User: What surface does this minibinder cover on its target, a ParB/Sulfiredoxin domain-containing protein from Paenibacillaceae?

Target: MSRKLTMNPNFVPVPVHETDELFRNGIFEWNITCVIRMIEDSERDFFKTAIDIRSVSLSPFLKDEHVEAADLSKPIIQAEILPEVYLTIDGNHRVAKARRKQVQRLEAYRLSADQHIPFFTSVRSYQTFIDYWNSKVERSVQRGRSS

Starting binder: DDDDTEEDREEAERLLRELYEVTQRKGEDGEKFVIQSLWFYRNFRQDLKDLIFLLRATIEEYQ

Here is the predicted structure of the unmutated complex.
């Protein structure tokens, strides 16, 4: 069975406040302040695991002073962007610092697609992500049949 | 990877050029924007059809 996402045709992003932290990755943007609040409100409901930091791509755009200031004791946040594929949406500076200090593992909250898609900051990000996910999942099933 | 065709490669290259040109027309650094876009989508794209989808969406949003 394929893991398709259900699109809510009435999706409305949570309003963005001036002090909110946002994470932008191309056409996709999340409200990280709201994500963190969700996790803090019900931490036991979210999967947390130690990850090998070498499995996380190191961003070439990070500022050195922010990397050095990062707090390695805070778990990073990863969002499922395709079945079993994760993108780090919070804590990229922590990953960079861990690499520099040869710390091999960090704790991460891993959010399923259903858990993080409510926090897209625009209808377009939300719709495009779901269309992409469903198109990719559908294509994978089709390849299985044709092969 | 295994399913990538010459047509896919040609379309991806065309879309990268289009992204560059649209960005330059808006007075921004097209080369930097293209490089950043490829980096941003590194975890999403597993083949060229993925990249084509994401580039089309990016161009549409940017215009």
């Amino acid at each position: 069975m394929s893991r398709k996402l259900t699109m809510n045709p009435n999706f409305v992003p949570v309003p963005v406040h001036e002090t909110d932290e946002l994470f932008r990755n191309g056409i996709f943007e999340w409200n990280i302040t709201c994500v963190i609040r969700m996790i803090e409100d019900s931490e036991r409901d979210f999967f947390k695991t130690a990850i090998d930091i070498r499995s996380v791509s190191l961003s070439p755009f990070l500022k050195d002073e922010h990397v050095e200031a990062a707090d390695l004791s805070k778990p990073i946040i990863q969002a499922e962007i395709l079945p079993e594929v994760y993108l780090t949406i919070d804590g990229n500076h922590r990953v960079a610092k861990a690499r520099r200090k040869q710390v091999q593992r960090l704790e991460a909250y891993r959010l399923s697609a259903d858990q993080h898609i409510p926090f897209f900051t625009s209808v377009r990000s939300y719709q495009t992500f779901i269309d992409y996910w469903n198109s990719k999942v559908e294509r994978s099933v089709q390849r299985g049949r044709s092969s | 990877d295994d399913d990538d065709t010459e047509e896919d490669r040609e379309e991806a290259e065309r879309l990268l050029r289009e992204l560059y040109e649209v960005t330059q027309r808006k007075g921004e650094d097209g080369e930097k924007f293209v490089i950043q876009s490829l980096w941003f989508y590194r975890n999403f794209r597993q083949d060229l059809k993925d990249l084509i989808f994401l580039l089309r969406a990016t161009i549409e949003e940017y215009q």

Model: It covers hydrophobic strand residues such as the target's Phe28, Ile81 and Leu87, the loop from Ser57 to Phe61, and a helical face bearing Tyr132, Lys136, Arg139 and Arg143. All structures and binding effects here are computed, not measured.

User: How would a first step, changing the binder's phenylalanine 44 to histidine and aspartate 47 to serine, affect the interaction?

Model: It is predicted to strengthen it, and this variant becomes the parent. In the binder's loop, Phe44 lies against target Phe28, Ile81, Leu87, Phe129 and Tyr132, whereas His44 rests on Val85 and Leu87. Ser47 gives up salt bridges to target Lys136 and Arg139. The binder shifts, bringing its Lys32 and Ile35 onto target Phe61. Neither substitution can be credited alone.

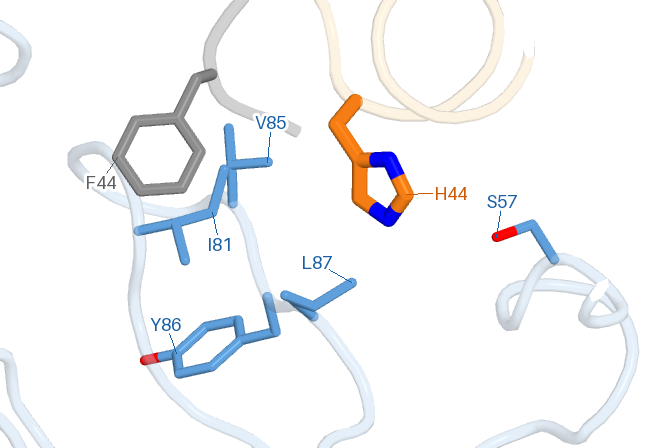
Phenylalanine 44 (gray, overlaid on the new pose) to histidine (orange), with target residues in blue, including Ile81, Val85 and Leu87. Here and below, any dashes link polar atoms that lie close in one sampled model; a bond that most other predictions lack is treated as absent in the text.

User: Is the interaction likely to be reinforced by lysine 32 to glutamate?

Model: No, it is predicted to stay about the same, so the parent is kept. Either side chain leans from helix 2 onto target Phe61, suggesting that charge matters little here.

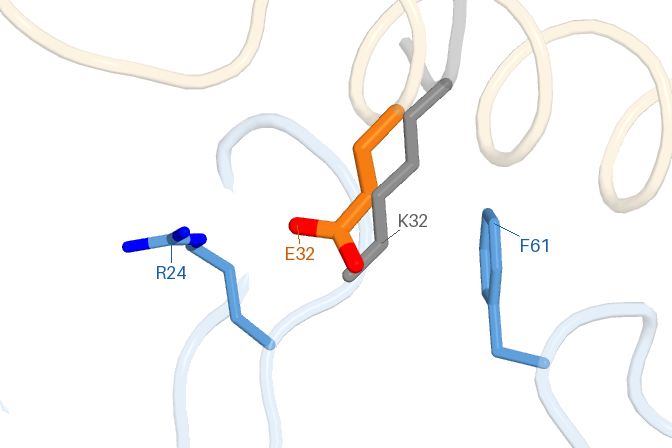
Lysine 32 to glutamate, with target Arg24 and Phe61.

User: Evaluate the effect of phenylalanine 40 to arginine on affinity.

Model: Predicted affinity falls sharply. Phe40, in helix 2, sits against target Asn25, Ile81 and Leu87. Arginine hydrogen-bonds to Asn25 but leaves the hydrophobic pair, probably a poor trade.

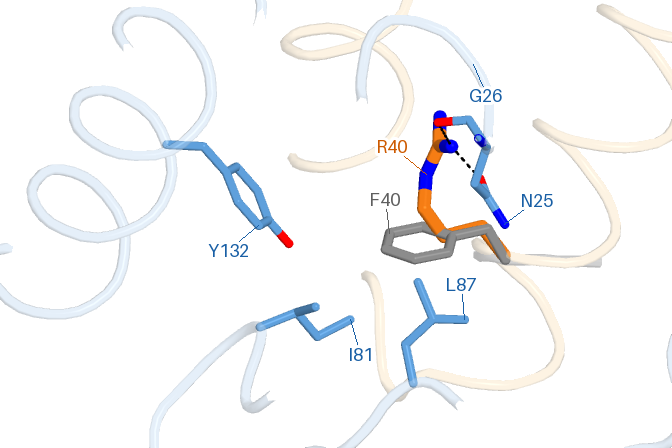
Phenylalanine 40 to arginine, with target Asn25, Ile81 and Leu87.

User: Rank phenylalanine 33 to leucine against the parent.

Model: The variant is predicted to bind more strongly and becomes the parent. Phe33, in helix 2, only grazes target Arg24, and leucine makes no lasting contact, so the contacts don't explain the gain.

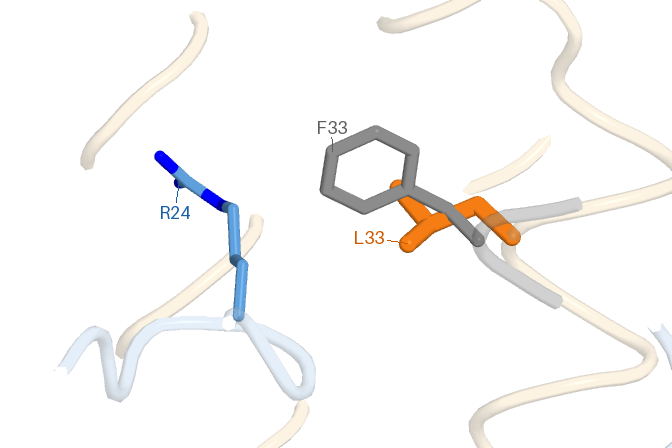
Phenylalanine 33 to leucine, with target Arg24.

User: True or false: tryptophan 39 to threonine with lysine 49 to glutamate would outperform the parent.

Model: False, it is predicted to do far worse. Trp39, in helix 2, spans target Ser57 through Pro60 plus Leu87 and hydrogen-bonds to the Leu58 backbone; little threonine reaches only Pro60. In helix 3, Glu49 mostly loses lysine's contact with target Arg139. Either loss could contribute.

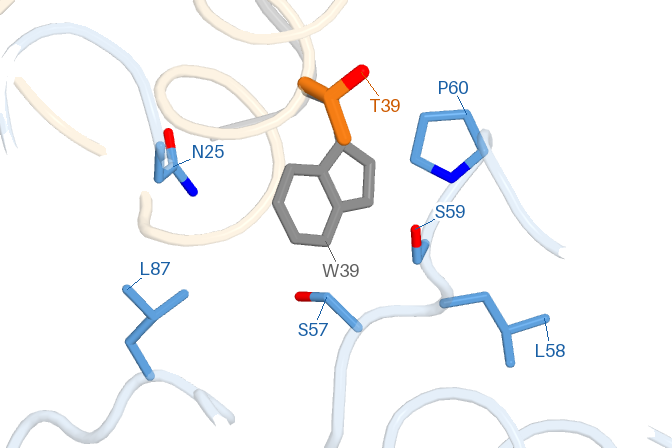
Tryptophan 39 to threonine, with target Ser57 through Pro60 and Leu87.

User: How would phenylalanine 40 to valine change the interaction?

Model: It would weaken it greatly, the predictions say. Valine still touches target Asn25 but misses Ile81 and Leu87. Hydrophobicity apparently needs the ring's reach too.

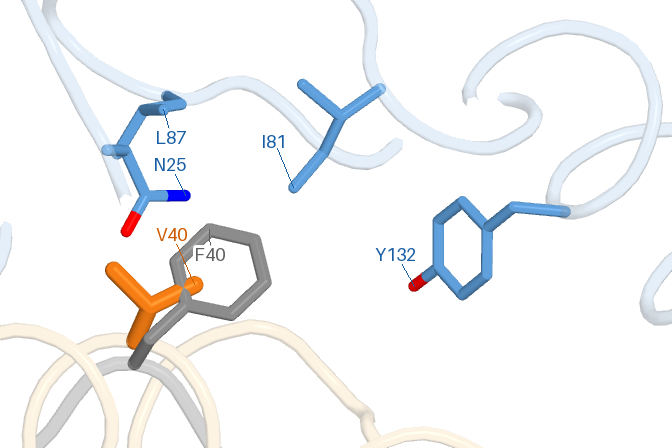
Phenylalanine 40 to valine, with target Asn25, Ile81 and Leu87.

User: Would glutamine 46 to arginine with phenylalanine 53 to leucine reinforce it?

Model: No, predicted binding is badly undermined. In the parent, the loop's Gln46 hydrogen-bonds to target Tyr132, and Phe53 in helix 3 covers Asp131 and Tyr132. The variant cannot be placed reliably, leaving its contacts unknown.

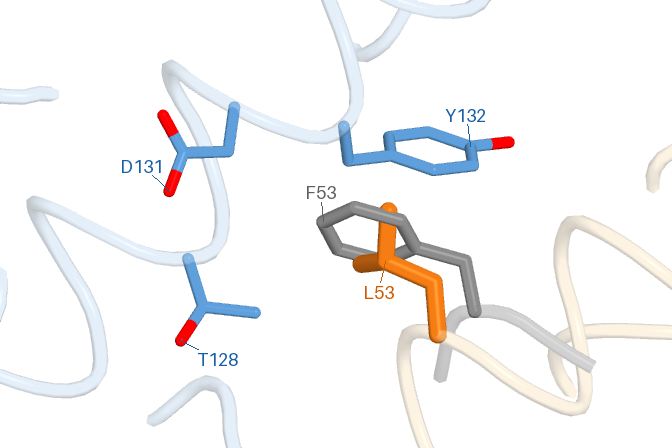
Phenylalanine 53 to leucine, with target Asp131 and Tyr132.

User: Evaluate lysine 32 to glutamate together with histidine 44 to phenylalanine.

Model: Predicted affinity decreases. Glu32 retains target Phe61. Phe44 adds target Ser57 and Ile81 to histidine's Leu87 contact, but the binder's Phe40 loses Leu87, so the rings may compete. Since Glu32 was neutral in the earlier parent, position 44 is the likelier cause.

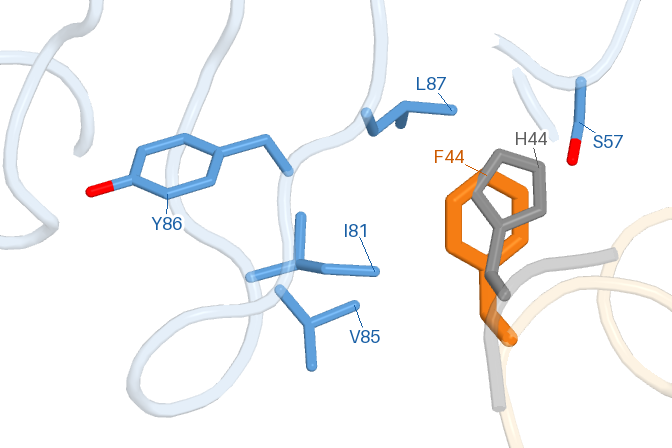
Histidine 44 to phenylalanine, with target Ser57, Ile81 and Leu87.

User: Which binds more strongly, the parent or arginine 45 to leucine with lysine 49 to phenylalanine?

Model: The parent, by a wide predicted margin. Its loop residue Arg45 rests on target Val85, and Lys49 on Arg139. With both long, charged side chains made hydrophobic, no dependable pose emerges, and their effects can't be separated.

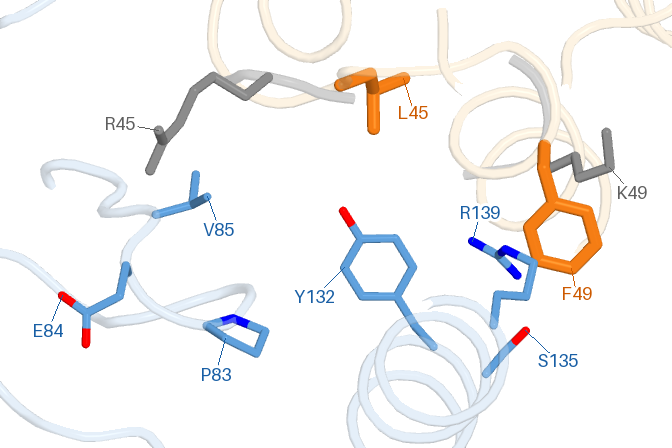
Arginine 45 to leucine and lysine 49 to phenylalanine, overlaid on the parent's pose, with target Val85 and Arg139.

User: True or false: arginine 45 to alanine with glutamate 60 to alanine would beat the parent.

Model: False, it is expected to fall far short, and its placement is uncertain. Glu60, in helix 3, only brushes target Arg124, so losing the Arg45 side chain from target Val85 is the more plausible cause.

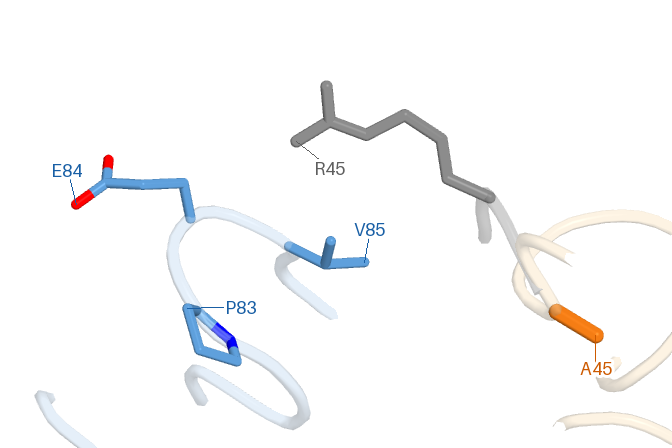
Arginine 45 to alanine, overlaid on the parent's pose, with target Pro83, Glu84 and Val85.

User: How would arginine 45 to glycine alone change the interaction?

Model: It is predicted to weaken it greatly. Glycine loses target Val85 and scarcely meets Tyr132, while the binder's distant Asp2 loses salt bridges to target Lys136 and Arg139. Arg45 may help seat the whole binder.

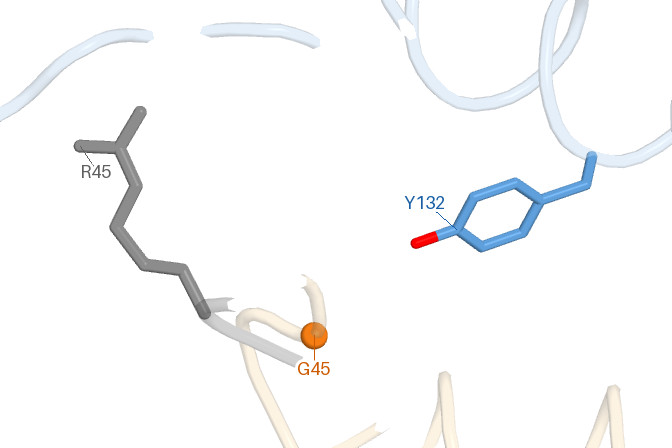
Arginine 45 to glycine, with the parent overlaid on the new pose, near target Tyr132.

User: Is binding likely to be reinforced by aspartate 50 to serine with leucine 54 to isoleucine?

Model: No, the prediction is a large loss, with no trustworthy pose. In helix 3, Asp50 forms salt bridges with target Lys136 and Arg139, and Leu54 nestles against Phe28 and Tyr132. Serine lacks the charge and isoleucine branches differently; either might matter.

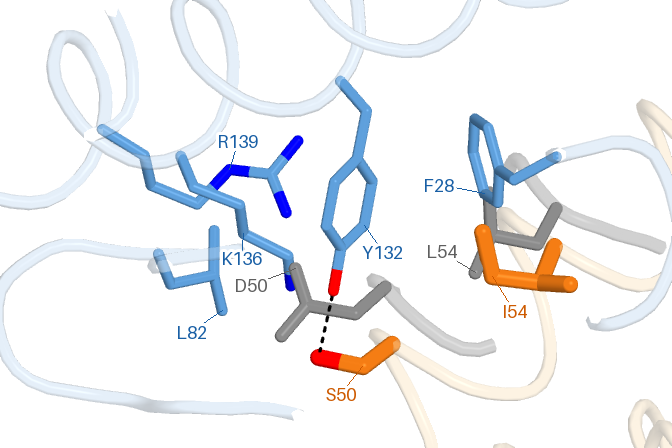
Aspartate 50 to serine and leucine 54 to isoleucine, with target Phe28, Tyr132, Lys136 and Arg139.

User: Evaluate the effect of aspartate 1 to asparagine.

Model: Computed affinity drops steeply. At the binder's tip, Asp1 forms salt bridges with target Lys136 and Arg143. Asparagine, similar in shape but neutral, holds no steady contact, and neighboring Asp2 loses salt bridges too. Charge seems to anchor this end.

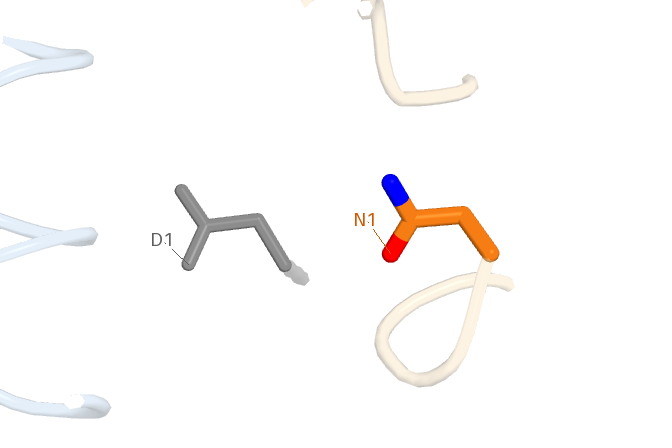
Aspartate 1 to asparagine, with the parent overlaid on the new pose and no target residue near enough to draw.

User: Rank phenylalanine 53 to isoleucine with leucine 54 to glycine against the parent.

Model: The parent is predicted to be far stronger. The variant has no reliable pose. It removes bulk that covers target Phe28, Asp131 and Tyr132, and glycine may also loosen helix 3.

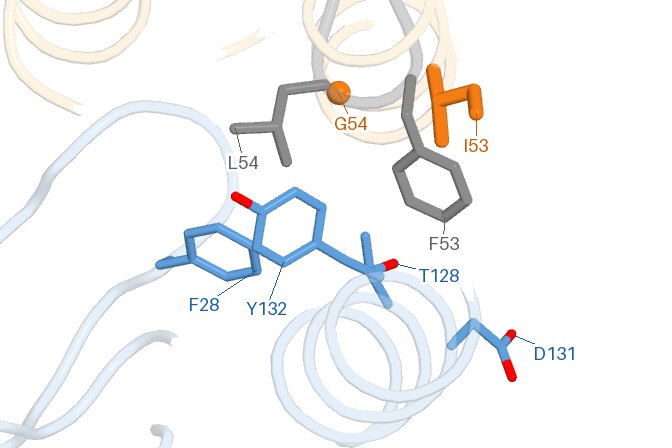
Phenylalanine 53 to isoleucine and leucine 54 to glycine, with target Phe28, Asp131 and Tyr132.

User: True or false: phenylalanine 40 to threonine with arginine 45 to asparagine would outperform the parent.

Model: False, it is predicted to trail far behind. Thr40 hydrogen-bonds to target Asn25 but abandons Ile81 and Leu87, while Asn45 leaves Val85 and only skims Lys136. Both positions are sensitive alone, so both may contribute.

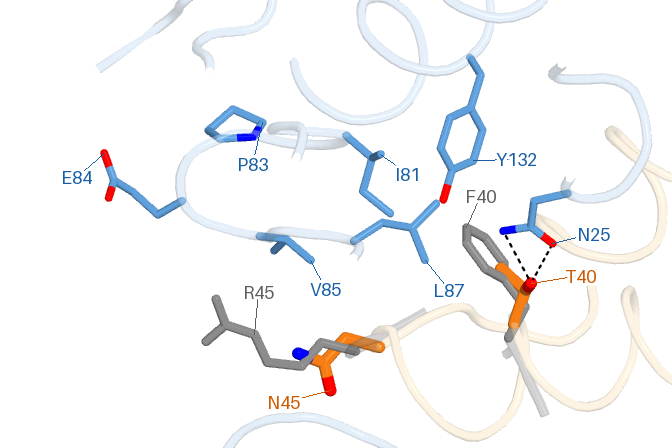
Phenylalanine 40 to threonine and arginine 45 to asparagine, with target Asn25, Ile81, Val85 and Leu87.

User: How would arginine 45 to isoleucine change the interaction?

Model: It would weaken it severely in the model. Like glycine, isoleucine loses target Val85 and hardly reaches Tyr132. Hydrophobic bulk apparently cannot replace arginine's length or charge.

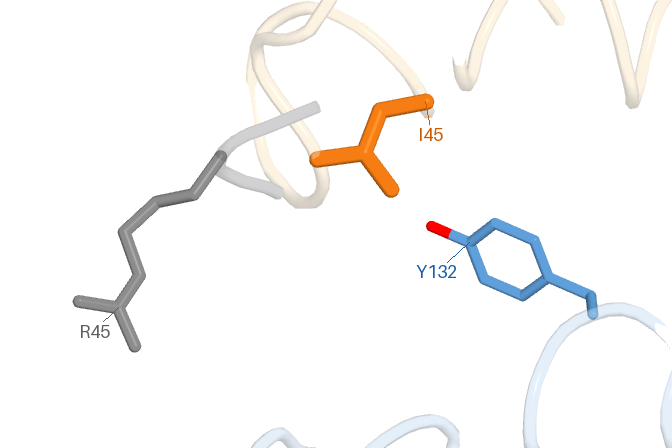
Arginine 45 to isoleucine, with the parent overlaid on the new pose, near target Tyr132.

User: Would arginine 45 to glycine with leucine 54 to tyrosine reinforce it?

Model: No, predicted binding suffers heavily, and the pose is unresolved. Tyrosine might crowd leucine's place against target Phe28 and Tyr132, but Gly45 is already costly alone, so Tyr54 can't be judged.

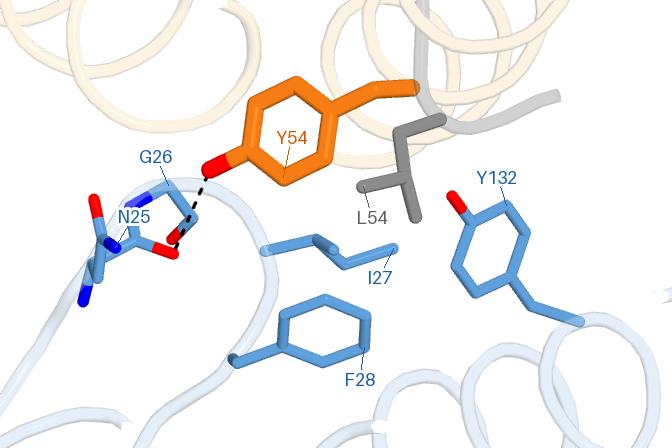
Leucine 54 to tyrosine, with target Phe28 and Tyr132.

User: Evaluate asparagine 43 to tyrosine with glutamate 61 to alanine.

Model: Predicted affinity decreases greatly. Asn43, in helix 2, hydrogen-bonds to target Ser57; tyrosine instead bonds to the Tyr86 backbone and spreads over Val56, Ser57 and Leu87. In helix 3, Ala61 touches target Arg124 without glutamate's salt bridge, and the binder's Arg45 also leaves target Val85. The added contact seems not to offset these losses.

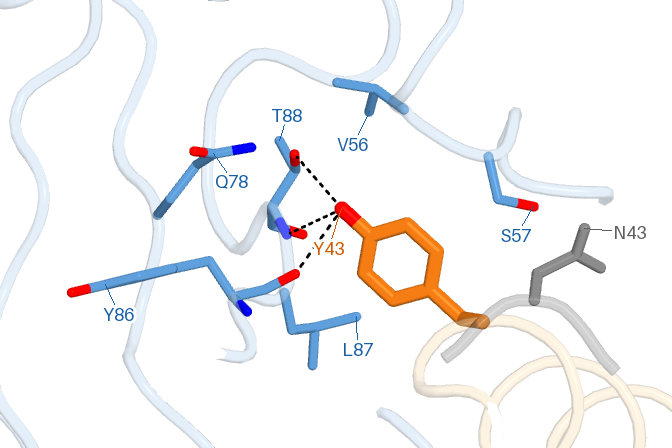
Asparagine 43 to tyrosine, with target Val56, Ser57, Tyr86 and Leu87.

User: Which binds more strongly, the parent or phenylalanine 53 to glutamine?

Model: The parent, by a large computed margin. Glutamine hydrogen-bonds to target Ser135 and the Asp131 backbone but gives up the ring's packing against Asp131 and Tyr132, which is probably worth more.

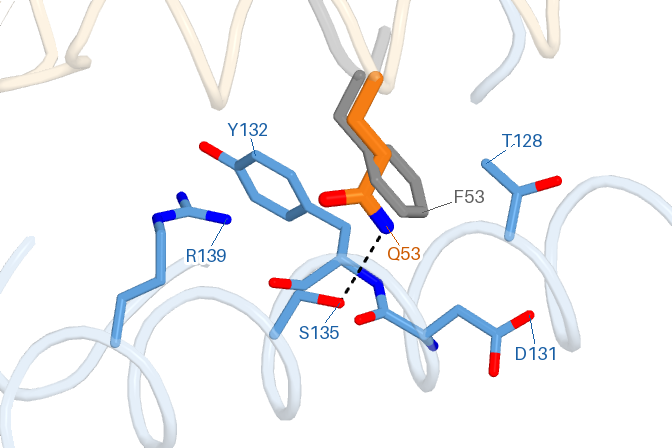
Phenylalanine 53 to glutamine, with target Asp131, Tyr132 and Ser135.

User: Which design is best overall?

Model: The parent carrying phenylalanine 33 to leucine, phenylalanine 44 to histidine and aspartate 47 to serine. It is predicted to bind far better than the start, with a confidently modelled interface.

Final binder: DDDDTEEDREEAERLLRELYEVTQRKGEDGEKLVIQSLWFYRNHRQSLKDLIFLLRATIEEYQ

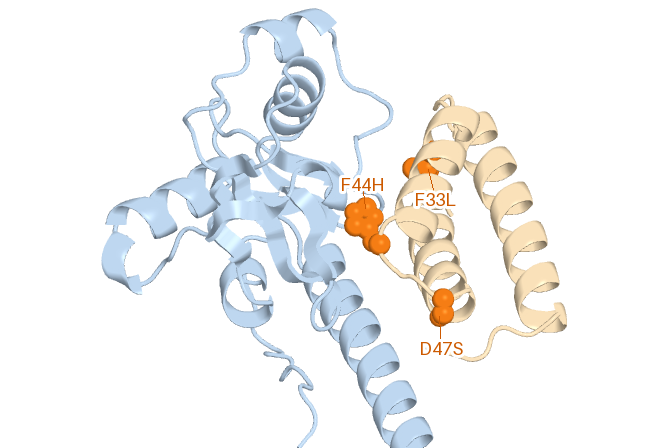
The final complex, with the target pale blue, the binder pale orange and the substituted side chains as orange spheres.

User: What does this target want from a binder?

Model: The predictions favor aromatic rings at binder position 40, against target Ile81 and Leu87, and at 53, against Tyr132. They also favor Arg45 beside target Val85 and an acidic Asp1 facing Lys136 and Arg143. Leucine is preferred to phenylalanine at 33, and probably histidine to phenylalanine at 44, while 32 tolerates either charge.

Evidence from paired substitutions alone, and so less certain, supports keeping Trp39 along the target's Ser57 loop, Leu54 against Phe28, and Asp50 and Glu61 opposite basic target residues.

Avoid shrinking the interface rings, trading their packing for hydrogen bonds, replacing Arg45 or neutralizing the acidic tip.